Designing a minibinder against a winged helix protein

The surface covered by the binder is mostly helical. It combines aromatic and aliphatic side chains with loops that carry lysine and arginine. It belongs to a winged helix DNA-binding domain-containing protein from a marine sediment metagenome, and the sequence used may be just one domain of that protein. All structures and binding outcomes here are computed, not measured.

Target sequence: MIEKGNILRKIGFYRTLGILPSDGKSIKLNEFYAKLIKTDNYNTFLRVKIELLKKKIIEIDYNQKRNRHIRLTGNGVVLKFRLKELINQIEKGDEK

Starting binder, 92 residues: NVVARATFQDGDDEVVVTVSPRRGRRPSRKRDSGAEVEIVTYTATVRRGDLVGSMNAIVLARGQEEEDLVDESDFDPDEFIDFAYVNFKASQ

Folding the sequences together gives this model.
Amino acid sequence: MIEKGNILRKIGFYRTLGILPSDGKSIKLNEFYAKLIKTDNYNTFLRVKIELLKKKIIEIDYNQKRNRHIRLTGNGVVLKFRLKELINQIEKGDEK
Amino acid sequence: NVVARATFQDGDDEVVVTVSPRRGRRPSRKRDSGAEVEIVTYTATVRRGDLVGSMNAIVLARGQEEEDLVDESDFDPDEFIDFAYVNFKASQ
């Protein structure tokens, strides 16, 4: 049961995991934004950012102003993999 | 009432981004009928010469409760500036 307000109901969760490299390598935060704005606005990310950080699903490197990086953590990488497995199982229903 | 500012070089042009807050109220999404929540709307204004663009982000005022809104204490205006600049560049 996925209750209202759960991060799994927020599109920003899936967008963020989809954009970030599956192997946990970091990308520039502005590269992440450039990919995000193709489909979404800033609030899409803002709604999930704090929870993703608190639950250690993502990390943001704040060491350099205007040159920040973002990545999936180890937990984030595993979580993305498990979500891909769930999606694949759902799509098995389309096989002929 | 600018709370953050940054300047970027875009070729020979200087692009200035400022962020300003505006407090307001909106209807709550909770089931309590007629309830309102206090919000803060941050506007990022991007200027290159006479060309001006803007974008908004909406957060929850401190002490308020609402679904899908982040508390104003968790809002980073410098990150919003970076996003606004990326958005401006993509629109050019």

In the starting model, the binder's helix lies against target Y33, I37 and Y42, while its fourth strand passes target Y42 and N43. The binder loop before the helix meets target L46 and I50, and acidic binder residues face target K49, R66 and R68. Each candidate is made from the best design so far, called the incumbent, and compared with it. Edits always refer to the binder.

Candidate 1. N56T changes a fourth-strand asparagine that only grazes target N43. Computed binding is essentially unchanged, and the starting design remains the incumbent. The threonine has no lasting contact with the target, and elsewhere the salt bridge from binder E67 to target K4 disappears. Neither contact seems to contribute much.

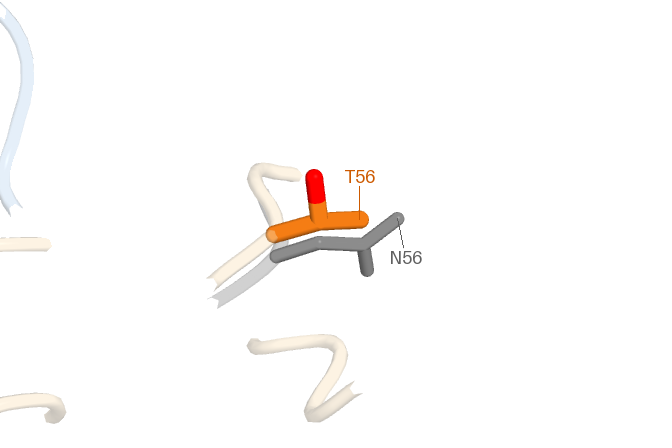
N56T, with no target residue near enough to draw; close-ups show the old side chain in gray, the new one in orange and any target residues in blue. Throughout, dashed lines are the polar contacts of just the one model drawn; only those that persist from model to model count as bonds in the text.

Candidate 2. F83L replaces a helix phenylalanine that rests against target Y33, I37, N41 and Y42. The edit is expected to hurt and is dropped. Leucine still reaches Y33 and Y42 but loses I37 and N41, and binder V86 loses its contact with target Y33. A broad, flat ring probably covers this patch better than a smaller branched side chain can.

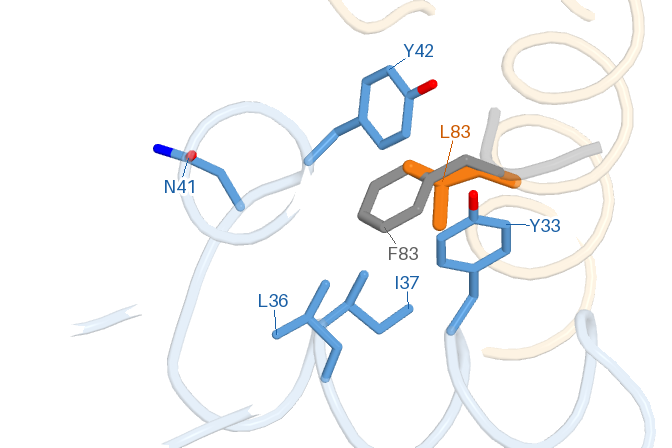
F83L among target Y33, L36, I37, N41 and Y42.

Candidate 3. A6G+F75Q+F80P alters the first strand, the loop before the helix and the helix itself. Binder A6 brushes target R66, F75 lightly touches target Y42 and L46, and F80 sits against target Y42. The result is a large predicted loss, so the incumbent stays. No reliable bound arrangement emerges. The edits remove aromatic rings near Y42, put a flexible glycine in a strand and put a proline in a helix, where it cannot donate a backbone hydrogen bond. Any of these could be responsible.

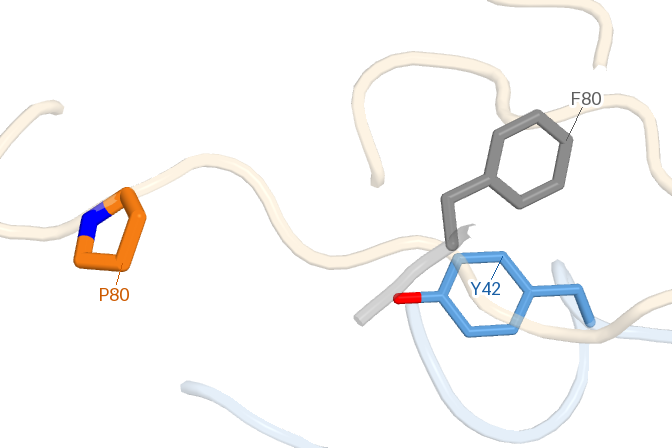
F80P beside target Y42, with the variant laid onto the incumbent's pose.

Candidate 4. V59N+F75E+E79F changes binder V59, which skims target L46, and F75, which skims target Y42 and L46. It also replaces E79, a helix residue that forms salt bridges with target K49 and R68 and a hydrogen bond with target Y62. Computed binding goes down sharply, and the set is discarded. The model cannot place this binder with confidence. A plausible reading is that the chemistry is reversed, with polar groups facing a leucine and an uncharged ring facing basic residues, though the edits cannot be judged separately.

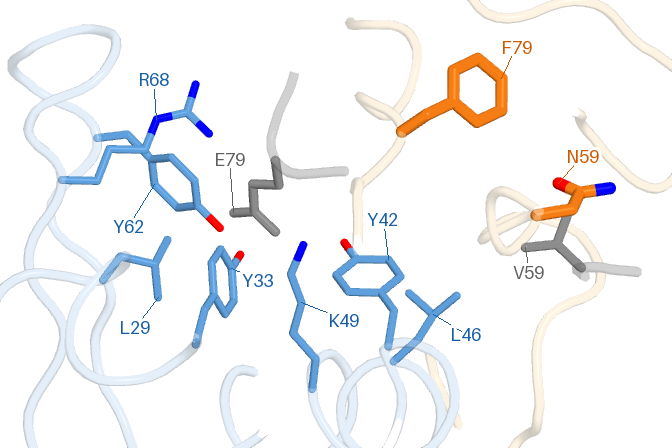
E79F and V59N laid onto the incumbent's pose, with target L29, Y33, Y42, L46, K49, Y62 and R68.

Candidate 5. E79D shortens by one methylene the glutamate that pairs with target K49 and R68 and hydrogen-bonds to target Y62. This is predicted to stabilize the complex, and the candidate becomes the incumbent. Aspartate keeps the salt bridges and gives up Y62, but it now hydrogen-bonds to target Y33 and Y42 and nestles against Y33. The shorter side chain seems to hold its carboxylate where it can serve the tyrosines and the positive charges together.

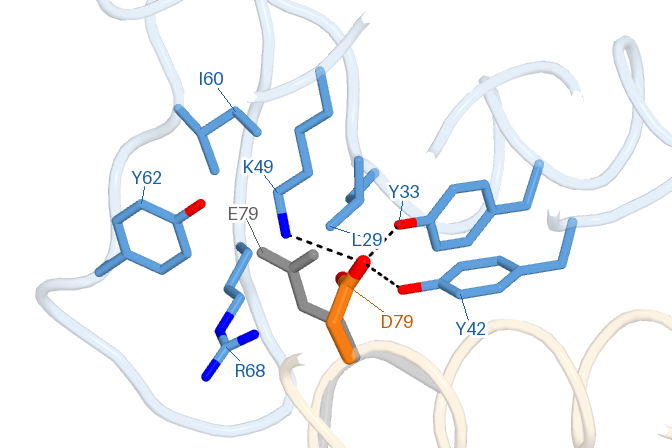
E79D with target L29, Y33, Y42, K49, I60, Y62 and R68.

Candidate 6. A35D+R62P+F83Y changes two binder loop residues that have no stable target contact, along with the phenylalanine lying on target Y33, I37, N41 and Y42. The combination is a predicted loss and is not kept. Binder D35 and P62 remain off the interface. Y83 adds a hydrogen bond to the backbone of target Y42 but loses target N41, and the backbone hydrogen bond from binder I58 to target N43 is gone. The loop edits might shift the binder's shape, but this candidate alone cannot locate the cause.

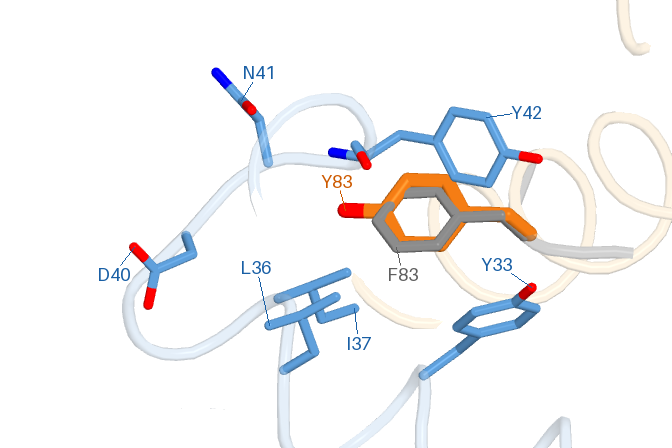
F83Y with target Y33, L36, I37, D40, N41 and Y42.

Candidate 7. V70L enlarges a loop valine that, in the incumbent, leans on target L46 and R47. Computed binding goes down, so valine stays. Leucine keeps L46 and trades R47 for target I50, while binder I58 again loses its backbone hydrogen bond to target N43. Hydrophobicity alone is evidently not enough here. Leucine's branched end may fit awkwardly and displace the fourth strand a little.

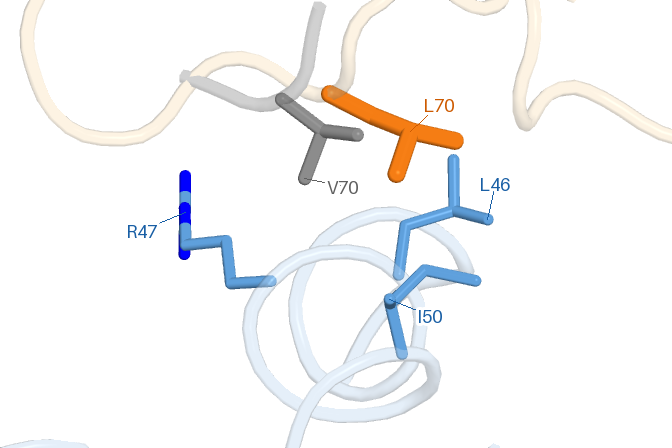
V70L near target L46, R47 and I50.

Candidate 8. F83Y, now on its own, adds a hydroxyl to the ring that covers target Y33, I37, N41 and Y42. The prediction is about even, and the incumbent is retained. Tyrosine preserves all of those contacts and hydrogen-bonds to the backbone of target Y42. That bond may only repay the cost of taking the hydroxyl out of water. The result also suggests that the loss in candidate 6 involved A35D or R62P.

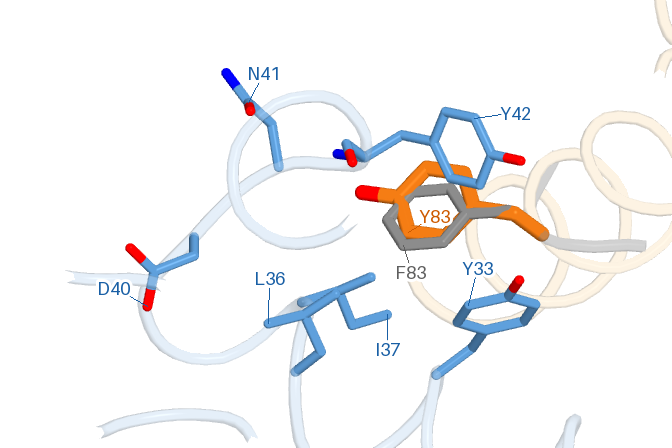
F83Y as a single edit, surrounded by target Y33, L36, I37, D40, N41 and Y42.

Candidate 9. V59A+E67A+D79E trims binder V59, in slight contact with target L46, and loop residue E67, salt-bridged to target K4. It also lengthens D79, which engages target Y33, Y42, K49 and R68. Computed binding hardly moves, and none of the edits is carried forward. Neither alanine holds a target contact. Binder E79 keeps Y42 and K49 and touches target L29, but loses Y33 and R68, while binder V70 leaves target R47. The contacts do not explain why this costs so little, given candidate 5; the other edits may offset the return to glutamate.

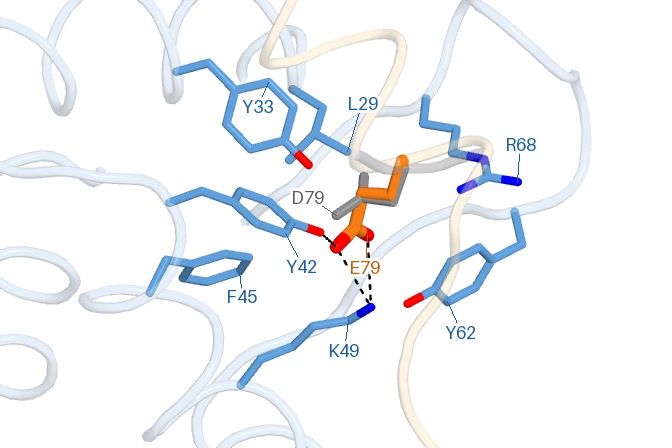
D79E with target L29, Y33, Y42, F45, K49, Y62 and R68.

Candidate 10. G53A+V70M+F83Y edits a fourth-strand glycine away from the interface, the valine on target L46 and R47, and the ring on target Y33, I37, N41 and Y42. Together the edits are expected to help, and all three enter the new incumbent. Binder A53 stays clear of the target, M70 stretches across target L46, K49 and I50, and Y83 keeps the ring contacts and adds its bond to the target Y42 backbone. Flexible, unbranched methionine may settle where leucine could not, and alanine may steady the strand. F83Y alone was neutral, but the gain cannot be assigned to any one edit.

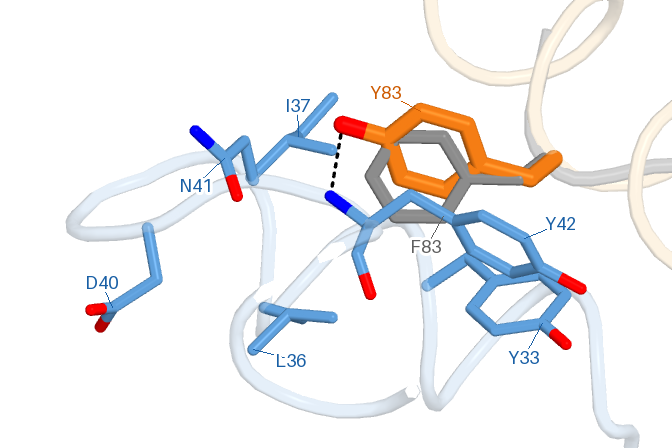
F83Y in the combined candidate, with target Y33, L36, I37, D40, N41 and Y42.

Candidate 11. D68N+D79E+V86P neutralizes binder loop residue D68, which forms salt bridges with target K10 and R47. It also lengthens D79, at target Y33, Y42, K49 and R68, and replaces helix residue V86, which lies on target N30, Y33 and A34. The set is predicted to destabilize the complex severely and is set aside. Binder N68 still touches R47 but has no salt bridges, E79 loses Y42 and R68, and P86 loses Y33. Binder Y83 drops its bond to the target backbone, D82 moves toward target Y33, and I81 settles on target R66. Since D79E was tolerated in candidate 9, the lost charge and a proline-distorted helix are the likelier causes.

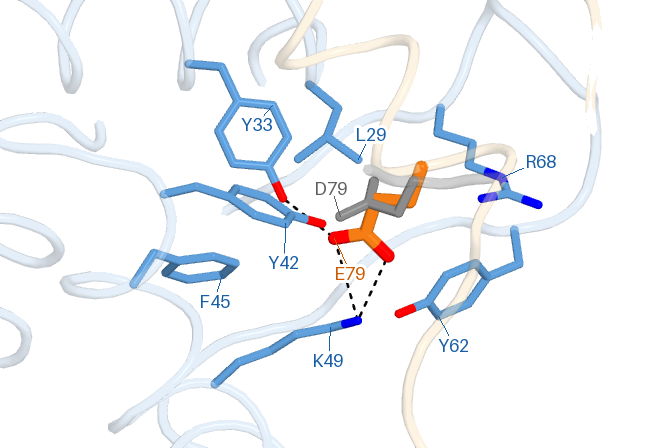
D79E in this combination, near target L29, Y33, Y42, F45, K49, Y62 and R68.

Candidate 12. N56T is tried on the present incumbent, where the asparagine still just brushes target N43. There is no clear predicted change, and the edit is not adopted. Threonine again makes no persistent contact, and binder D78 loses its contact and salt bridge with target K65. That pairing, like position 56 itself, appears to be peripheral.

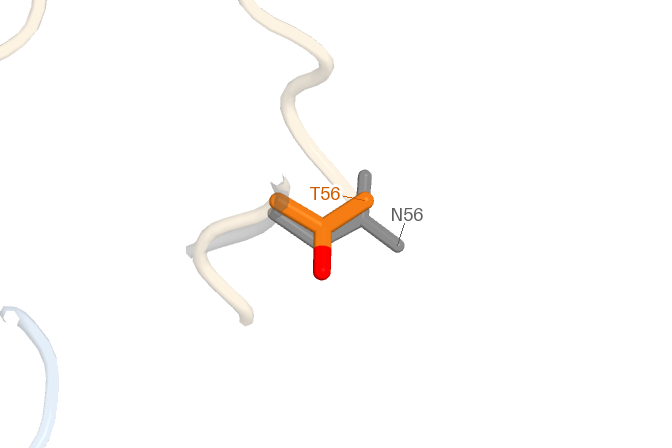
N56T, with no target residue close enough to show.

Candidate 13. E14D shortens a second-strand glutamate that has no regular contact with the target. Computed binding stays level, as does the choice of incumbent. The aspartate makes no steady contact either. The same substitution mattered at binder position 79, presumably because the carboxylate there has partners to align with.

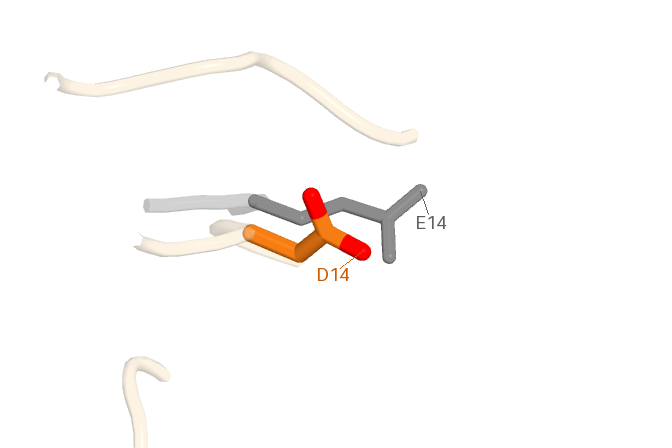
E14D, with no target residue within drawing distance.

Candidate 14. D74E+D78R+I81V changes binder D74, a loop residue against target I50, and two helix residues. D78 forms salt bridges with target K65 and R66 and a backbone hydrogen bond with R66, while I81 only grazes R66. A large predicted loss follows, and the edits are dropped. Binder E74 keeps I50 and gains a salt bridge to target K54, but R78 loses the aspartate's pairings and brings positive charge close to target R68. Binder V81 is out of contact, F8 and D82 no longer lie against target R66, and D79 loses its bridge to target R68. Repulsion from this basic loop is the most likely cause, although D78R is not tested alone.

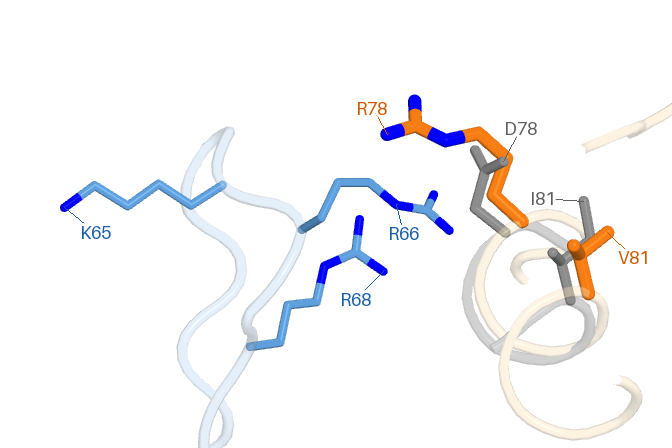
D78R and I81V facing target K65, R66 and R68.

Candidate 15. A57V+E67P+N87Y edits a fourth-strand alanine on target Y42, a loop glutamate touching target K4, and a helix asparagine at the edge of target I37. Computed binding goes up, making this the incumbent with all three edits. Binder V57 stays on Y42, Y87 rests against I37, and P67 has no steady target contact. Some packing is lost elsewhere: binder D68 with target R47, M70 with target K49, and D78 with target K65. The larger side chains may bury more hydrophobic surface, and proline may stiffen the loop, but their shares are unknown.

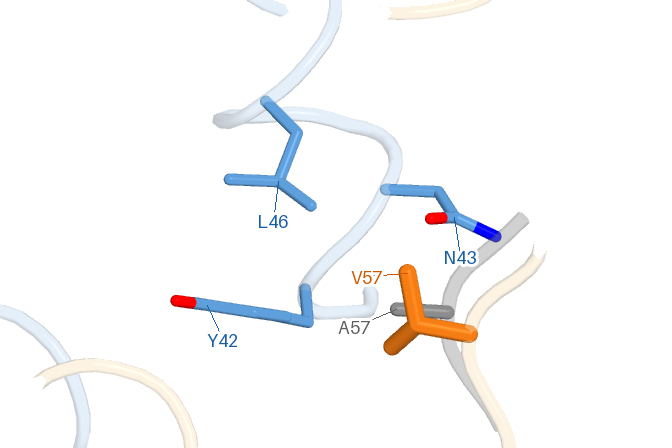
A57V beside target Y42, N43 and L46.

Candidate 16. Y87L replaces the helix tyrosine lying against target I37. The edit is predicted to be neutral, so tyrosine remains. Leucine makes the same contact. Unlike binder position 83, this site seems equally content with an aromatic or an aliphatic side chain.

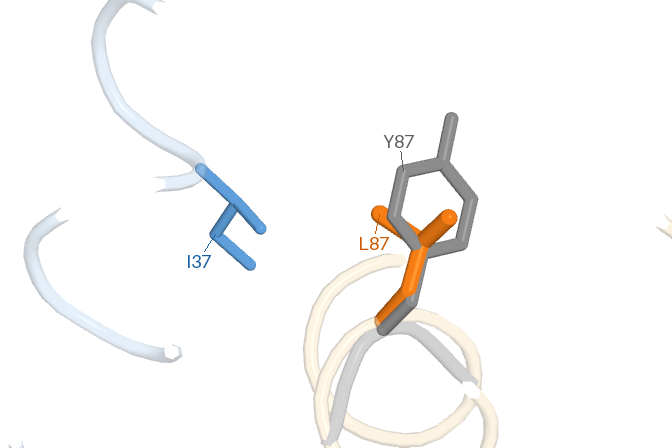
Y87L next to target I37.

Candidate 17. D82P replaces a helix aspartate that forms a salt bridge with target R66. It is expected to hurt badly and is not kept. The prediction yields no dependable placement on the target. Proline both removes the charge and interrupts the helix right beside binder Y83, and either effect could account for the loss.

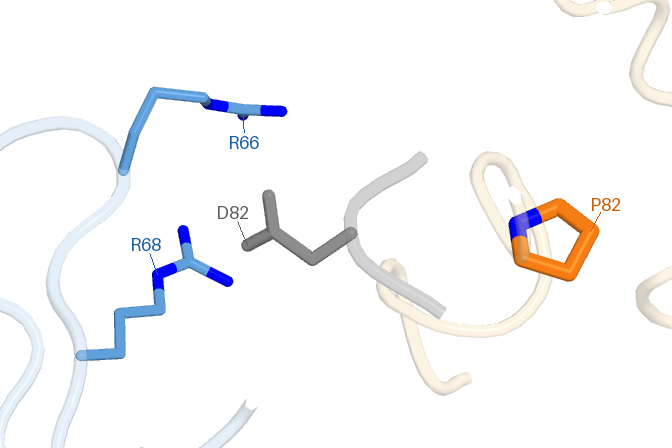
D82P near target R66 and R68, with the variant laid onto the incumbent's pose.

The best design overall is candidate 15, which carries G53A+A57V+E67P+V70M+E79D+F83Y+N87Y. Its predicted binding is far better than that of the start, and its interface is modelled with confidence.

Final binder sequence: NVVARATFQDGDDEVVVTVSPRRGRRPSRKRDSGAEVEIVTYTATVRRGDLVASMNVIVLARGQEEPDLMDESDFDPDDFIDYAYVYFKASQ

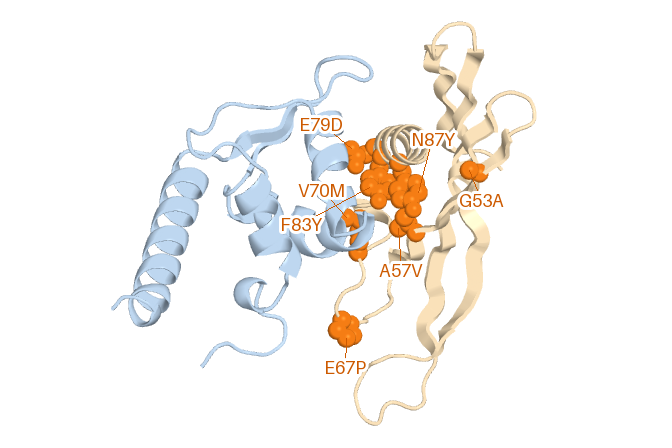
The whole final complex, with the target in pale blue, the binder in pale orange and side chains that differ from the start as orange spheres.

For this target, the predictions favor an intact binder helix that presents hydrophobic side chains to the patch around target Y33, I37 and Y42. Binder position 83 does best with an aromatic ring, either phenylalanine or tyrosine. Around it, binder F80 and V57 cover target Y42, V86 covers target N30, Y33 and A34, and tyrosine or leucine at 87 covers target I37. In the binder's loop, M70 and F75 meet target L46, with M70 also reaching target I50.

The predictions also favor acidic side chains facing the target's basic residues. Aspartate at binder position 79 is the one gain shown by a single edit, and it links target Y33, Y42, K49 and R68. Binder D76 pairs with target R68, and D78 and D82 pair with target R66, against which binder A6 and F8 also rest. Binder positions 14 and 56 tolerate the conservative edits tried, and the contact with target K4 appears dispensable.

The predictions disfavor leucine at binder positions 70 and 83, and proline in the helix, where every candidate containing one shows a large computed loss. On the less direct evidence of combined edits, they also argue against polar replacements for binder F75, removing the charge at binder 68 or 79, and placing positive charge opposite target R66 and R68.